How do you hold on to a surface where greasy side chains sit among charged ones, and where helices give way to loops with backbone groups that water is happy to solvate? A binder has to cover the nonpolar parts without stranding the polar ones. That is the problem at this site on the probable GTP-binding protein EngB from an Acidobacteriota bacterium.

The target sequence: MKVIEAEFVASAFSPRDFPPAGLSEIVFAGRSNVGKSSLINRLVEKRNLARTSSTPGKTQSINFYRVNRSLHFVDLPGYGYAKVPKSVGRHWKKLVEAYFRSRPGIVLVLHLVDARLRLTPLDQELAQWLCHLGFPTMVVATKADKLSGNERSSQLRALSSSFEGVPVLLSSAVTGIGCKEIWKRVADTTQHV

The starting design, an 86-residue minibinder: MSRELTDFHQDRINAFRDHFRKILRMKDFLRRDPRVARHARQGLRALDRAERARNRGDLKRYFAEMKRARIAQNRAGQIILRLKRQ

Modelled complex:
């Protein structure tokens, strides 16, 4: 897909901050430091649209970006940073549940995992939750530029076994691996036929 | 379907209904392009079917009808955005 424009819309710290509904929404989920912001920036061809860092203990927010005036990219707060207080974890859960419960336009969840690492219990918990709720999901294994061809093949097999029935692909924000395939899936899920 | 899962999806259905009902109150847009009302009503009918499917545990049909409602929302929304630019 050709990106003509991409712009920040809102940071939501509570449901009252959510922007008006009306666009299809592509949701980016994943652990802190998985490379979620970098992938968003690569997909929309911007250097600094999405922030690329997270600070432990900082108040979590959902960031909304409008792409080509036709889609929202929805950047969930990262989960699973080990040194955050329990109240930050509870805020994450409340905010993210409110988002999924209230947004009619959700068409695809991109569940980002690091291609170099094994899945964590939190990755598995989120995947189960998304599966039970029935949201269309694709697993995107990030930072694939750091793996050899053999390692990529091996990790794809492991992830596919862990996520039965869910599409899995490799990606890299640095090299652009997987970005065309992500855009193809986005287009498929937003088509009206 | 568990009670918690049923309540979650009911909240989603209700949010969509509220959106379409709001569209049907935008009388200026409805007069300018009657397709807005047609799409909103198609969306509400899809949500009624989704609710019935969810109530009988037919999740496959539920998600198909929610998709039809989303398509109706997109169609009505694009027309409304175009009319706002005039």
């Amino acid at each position: 897909m050709k990106v003509i424009e991409a712009e920040f819309v809102a940071s939501a710290f509570s449901p009252r901050d959510f922007p008006p509904a009306g666009l299809s929404e592509i949701v980016f989920a994943g652990r802190s430091n998985v490379g979620k912001s970098s992938l968003i920036n690569r997909l929309v061809e911007k250097r600094n649209l999405a922030r690329t860092s997270s600070t432990p203990g900082k108040t979590q927010s959902i960031n909304f970006y409008r792409v080509n005036r036709s889609l929202h990219f929805v950047d969930l707060p990262g989960y699973g940073y080990a040194k955050v207080p329990k109240s930050v974890g509870r805020h994450w859960k409340k905010l993210v549940e409110a988002y999924f419960r209230s947004r009619p336009g959700i068409v695809l969840v991109l569940h980002l995992v690091d291609a170099r690492l094994r899945l964590t219990p939190l990755d598995q918990e989120l995947a189960q939750w998304l599966c039970h709720l029935g949201f269309p999901t694709m697993v995107v294994a990030t930072k694939a530029d750091k793996l050899s061809g053999n390692e990529r093949s091996s990790q794809l097999r492991a992830l596919s076994s862990s996520f039965e029935g869910v599409p899995v692909l490799l990606s890299s924000a640095v090299t652009g691996i997987g970005c065309k395939e992500i855009w193809k899936r986005v287009a498929d899920t937003t088509q009206h036929v | 379907m568990s009670r918690e899962l049923t309540d979650f999806h009911q909240d989603r259905i209700n949010a969509f209904r509220d959106h379409f009902r709001k569209i049907l109150r935008m009388k200026d847009f409805l007069r300018r392009d009657p397709r807005v009302a047609r799409h909103a009503r198609q969306g509400l009918r899809a949500l009624d079917r989704a609710e019935r499917a969810r109530n009988r545990g037919d999740l496959k049909r539920y998600f198909a009808e929610m998709k039809r409602a989303r398509i109706a929302q997109n169609r009505a929304g694009q027309i409304i955005l175009r009319l706002k630019r005039q």

The binder meets the target with helices 1 and 4. Every structure and binding outcome here comes from computation, with nothing measured at the bench. Each mutant is built on the best design so far, the baseline, and compared with it.

The double mutant F8Y with H19M is predicted to perform worse than the baseline. Both changes sit in helix 1, where F8 nestles among the target's F100, R101, W129, L133 and F135, while H19 only grazes target A21. The mutant cannot be placed on the target reliably, so there are no new contacts to read. A hydroxyl may be unwelcome in that largely hydrophobic pocket, but the two changes cannot be judged separately. Neither is kept.

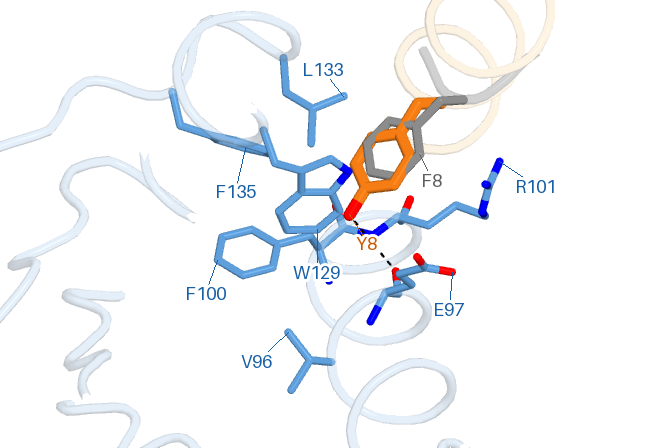
F8Y, with the old side chain in gray, the new one in orange, and target residues including F100, W129 and F135 in blue. Each close-up shows one of several predicted models, with close polar atoms joined by dashes; the text goes by what most predictions agree on, which may be fewer bonds.

N74Y, in helix 4, gives a better predicted binder. The asparagine's hydrogen bond to target S24 disappears and the tyrosine finds no consistent partner, though binder L5 now rests against target H132. These contacts do not clearly explain the gain. N74Y joins the baseline.

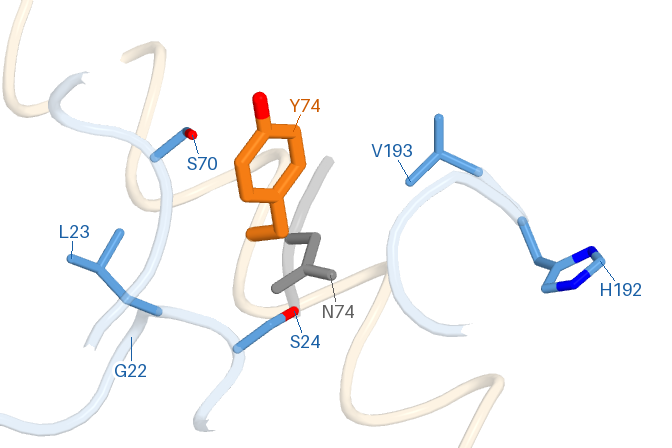
N74Y with target residues including L23, S24, H192 and V193.

The K67T form is expected to grip the target about as tightly as the baseline. Neither lysine nor threonine makes lasting contact from this spot on helix 4, which may be why losing the charge and length matters so little. K67 stays.

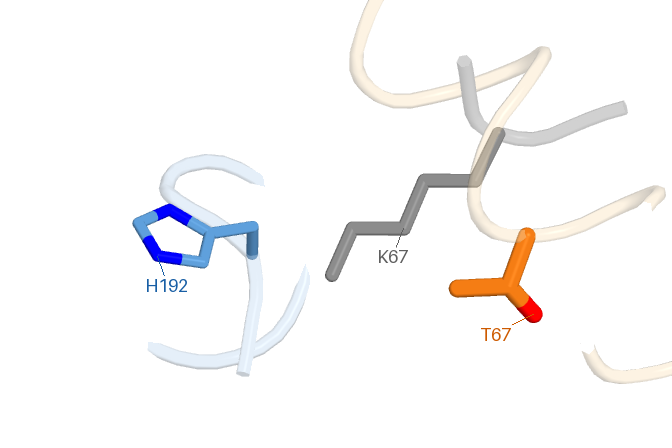
K67T with the target's H192.

After F16Y, the binder shows a large gain in predicted affinity. On helix 1, phenylalanine lies against the target's P104. Tyrosine preserves that contact and adds a hydrogen bond to the backbone of target G105. This loop seems well suited to a side chain that offers both a flat ring for the proline and a hydroxyl for the main chain. F16Y is carried forward.

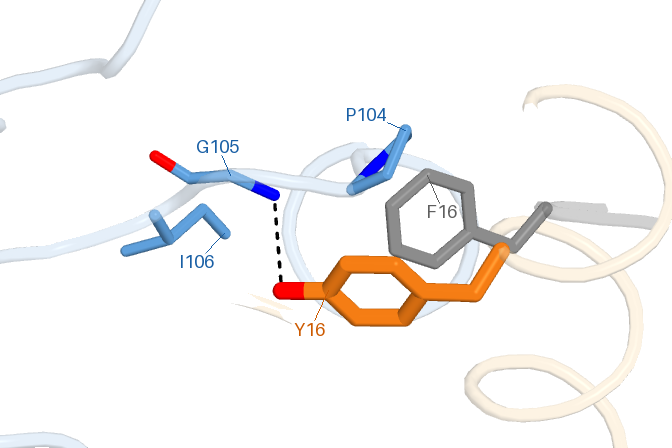
F16Y beside the target's P104, G105 and I106.

Y74V yields a binder that is modelled to hold the target more firmly. In the current baseline, Y74 has come to rest on the target's T190 and Q191, whereas valine meets T190 and H192. The neighbors adjust too. Binder I71 shifts from target V193 to H192, and binder R70 trades a hydrogen bond to the target's T189 backbone for contact with P136. Farther off, binder L5 picks up target L133. The smaller side chain plausibly lets helix 4 settle more comfortably, and V74 enters the baseline.

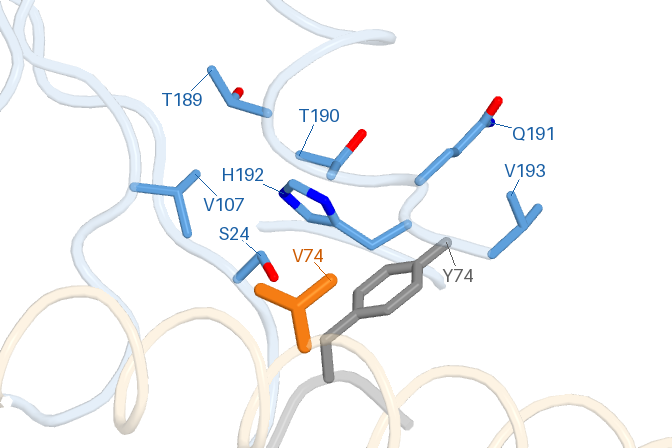
Y74V with target residues including T190, Q191 and H192.

With M1L, the binder is predicted to bind just like the baseline. Neither residue engages the target from the binder's N-terminal loop. The contact between binder L5 and target L133 drops out at no apparent cost, and the change is not kept.

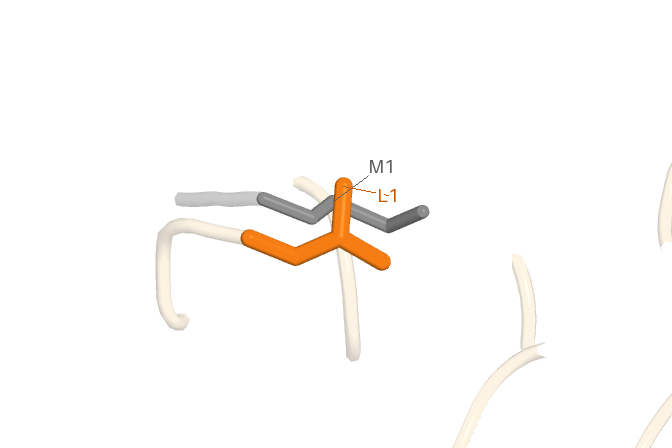
M1L, with no target residue near enough to be drawn.

The Q78H mutant performs on par with the baseline in the predictions. From helix 4, glutamine hydrogen-bonds to the target backbone at T190 and H192 and leans on Q191. Histidine keeps none of this, and binder L5 again lets go of target L133. Perhaps these hydrogen bonds are worth little more than the ones water would supply. Q78 remains.

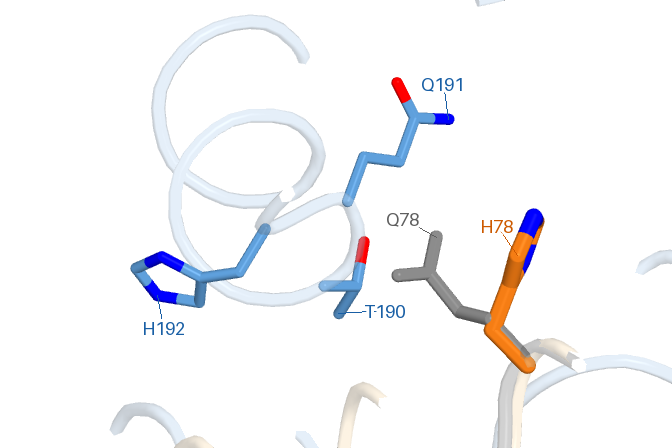
Q78H with the target's T190, Q191 and H192.

R70W makes a far worse predicted binder. The arginine, on helix 4, lies against the target's V107 and P136. Tryptophan keeps V107 but leaves P136 for T189, T190 and V193, while binder I71 loses target H192. The rigid, bulky ring may disturb how the helix sits against the target's C-terminal end, a reminder that touching more residues need not mean fitting better. The baseline keeps R70.

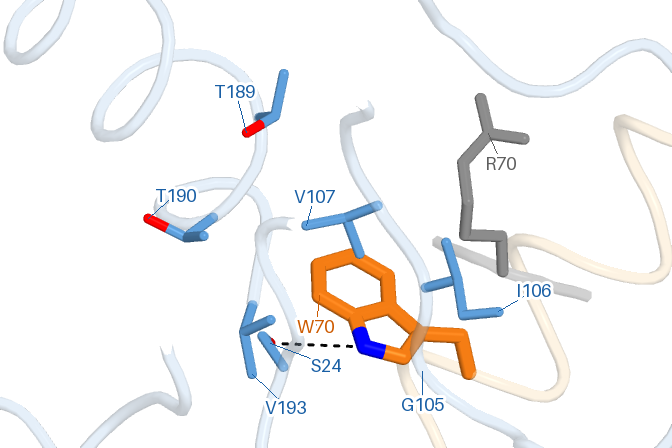
R70W with target residues including V107, T189, T190 and V193.

The A15Y form is computed to grip the target less tightly. Alanine and tyrosine both touch target S102 from helix 1, so the added bulk wins no new partner. Binder Y16 gains a hydrogen bond to the target's P104 backbone, but binder F8 loses target W129. One reading is that the large ring nudges helix 1 and loosens F8 in its pocket. A15 stays.

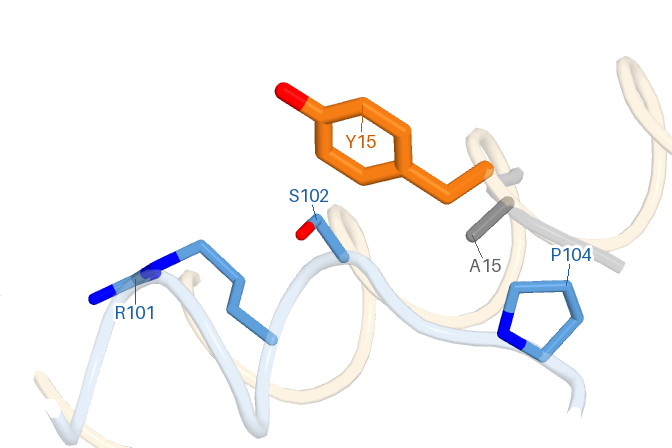
A15Y with the target's R101, S102 and P104.

After D7Y, predicted affinity is level with the baseline. The aspartate on helix 1 only brushes target R101, and tyrosine forms no stable contact. The salt bridge to that arginine comes from binder D11, which probably explains why the charge at position 7 is dispensable. The change is set aside.

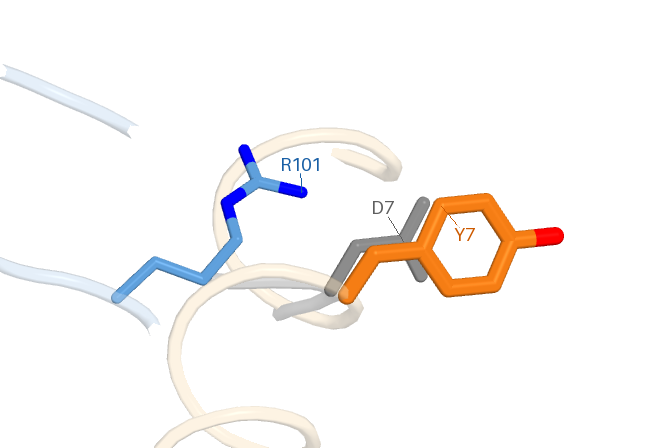
D7Y with the target's R101.

R85H yields a binder expected to hold on just as firmly. At the end of helix 4, arginine skims the target's N68, R69 and S70, and histidine skims only R69. Removing a positive charge near a target arginine sounds helpful, but the encounter may be too glancing to matter. R85 is retained.

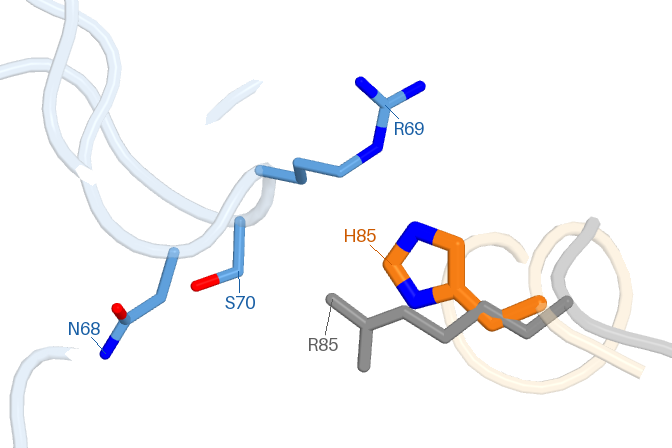
R85H with the target's N68, R69 and S70.

As for Q78V, modelled binding is much like the baseline's. Valine cannot make glutamine's side-chain hydrogen bonds and scarcely reaches target T190, and binder L5 loses target L133. With two quite different replacements tolerated, position 78 appears to contribute little. The baseline is unchanged.

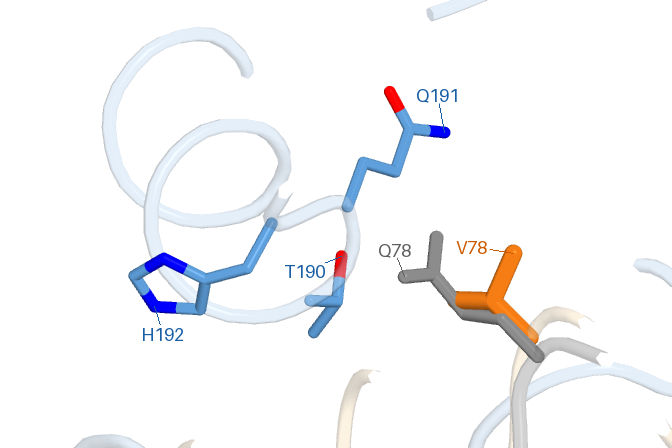
Q78V with the target's T190, Q191 and H192.

The R70I mutant is predicted to perform worse than the baseline. Isoleucine loses target P136 and makes only faint contact with P104, I106 and V107. Binder Y16 gains packing and a backbone hydrogen bond at target R103, yet binder I71 loses target H192. Both replacements of R70 thus give up the same P136 and H192 contacts, suggesting that arginine's long, flexible chain fits where a short branched group or a broad ring does not. R70 stays.

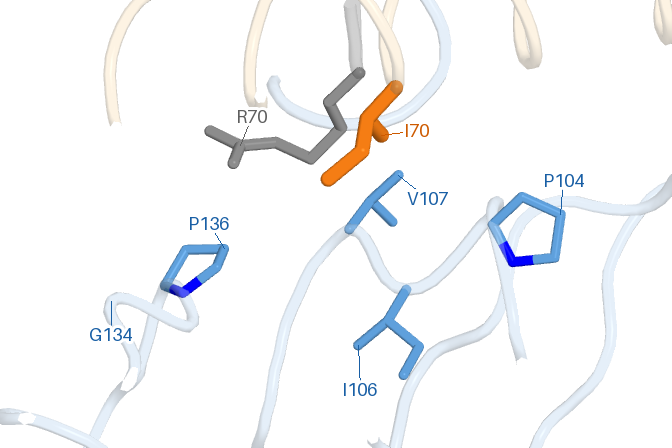
R70I with target residues including P104, I106, V107 and P136.

H9I brings no real change in predicted binding. Histidine touches target L133 from helix 1, while isoleucine has no regular partner. Binder F8 and F63 also cover that leucine, which may make the histidine's contribution redundant. The change is not adopted.

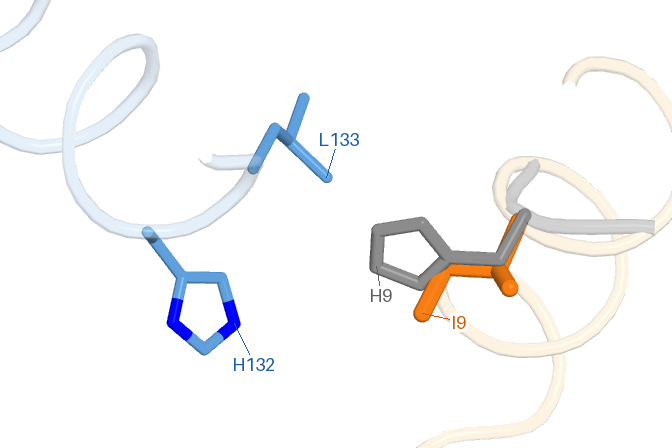
H9I with the target's H132 and L133.

The form carrying both H9M and Q73N is predicted to grip the target more tightly. Methionine gives up the contact with target L133. On helix 4, Q73 only grazes the target's G22, S24 and G105, whereas the shorter asparagine hydrogen-bonds to the backbone of P104. Binder Y16 gains a bond to that backbone too, while binder L5 and L81 lose target L133 and L23, respectively. The new hydrogen bonds are a plausible source of the gain, but neither change is tested alone, so the credit belongs to the pair. Both are kept.

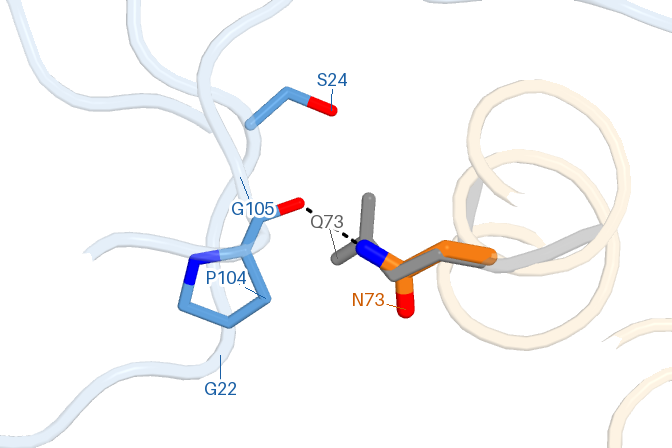
Q73N with the target's G22, S24, P104 and G105.

That mutant is the best design of the series. It differs from the start by H9M, F16Y, Q73N and N74V, and it is predicted to bind far better, with a confidently modelled interface.

Its sequence: MSRELTDFMQDRINAYRDHFRKILRMKDFLRRDPRVARHARQGLRALDRAERARNRGDLKRYFAEMKRARIANVRAGQIILRLKRQ

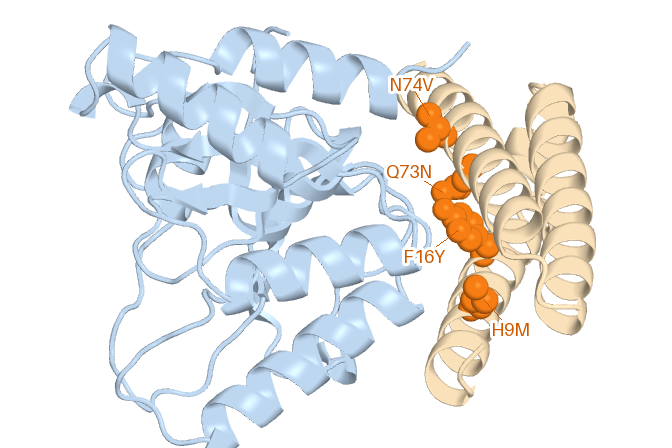
The whole final complex, with the target in pale blue, the binder in pale orange, and side chains that differ from the start as orange spheres.

So what does this target want? On binder helix 1, the predictions favor a design with phenylalanine at position 8, in the pocket lined by the target's F100, W129, L133 and F135. Nearby, binder D11 pairs with target R101 and binder R12 hydrogen-bonds to the target backbone at F100 and R103, though neither binder residue is varied here. Small alanine does better than tyrosine at position 15. The clearest gain comes from tyrosine at 16, which covers target P104 and bonds to that loop's backbone.

On helix 4, the predictions favor arginine at 70 against the target's V107 and P136, and compact valine at 74 against T190 and H192, with binder I71 also meeting that histidine. Asparagine at 73 supplies another partner for the target's P104 backbone, although its support comes only in combination with methionine at 9.

The things to avoid are tryptophan or isoleucine at binder position 70, a bulky ring at 15, and the combination of F8Y with H19M. The single changes tried at 1, 7, 9, 67, 78 and 85 make little predicted difference. Overall, the models favor side chains sized to fit the nonpolar patches, with polar groups placed to meet the backbone of the target's P104 loop.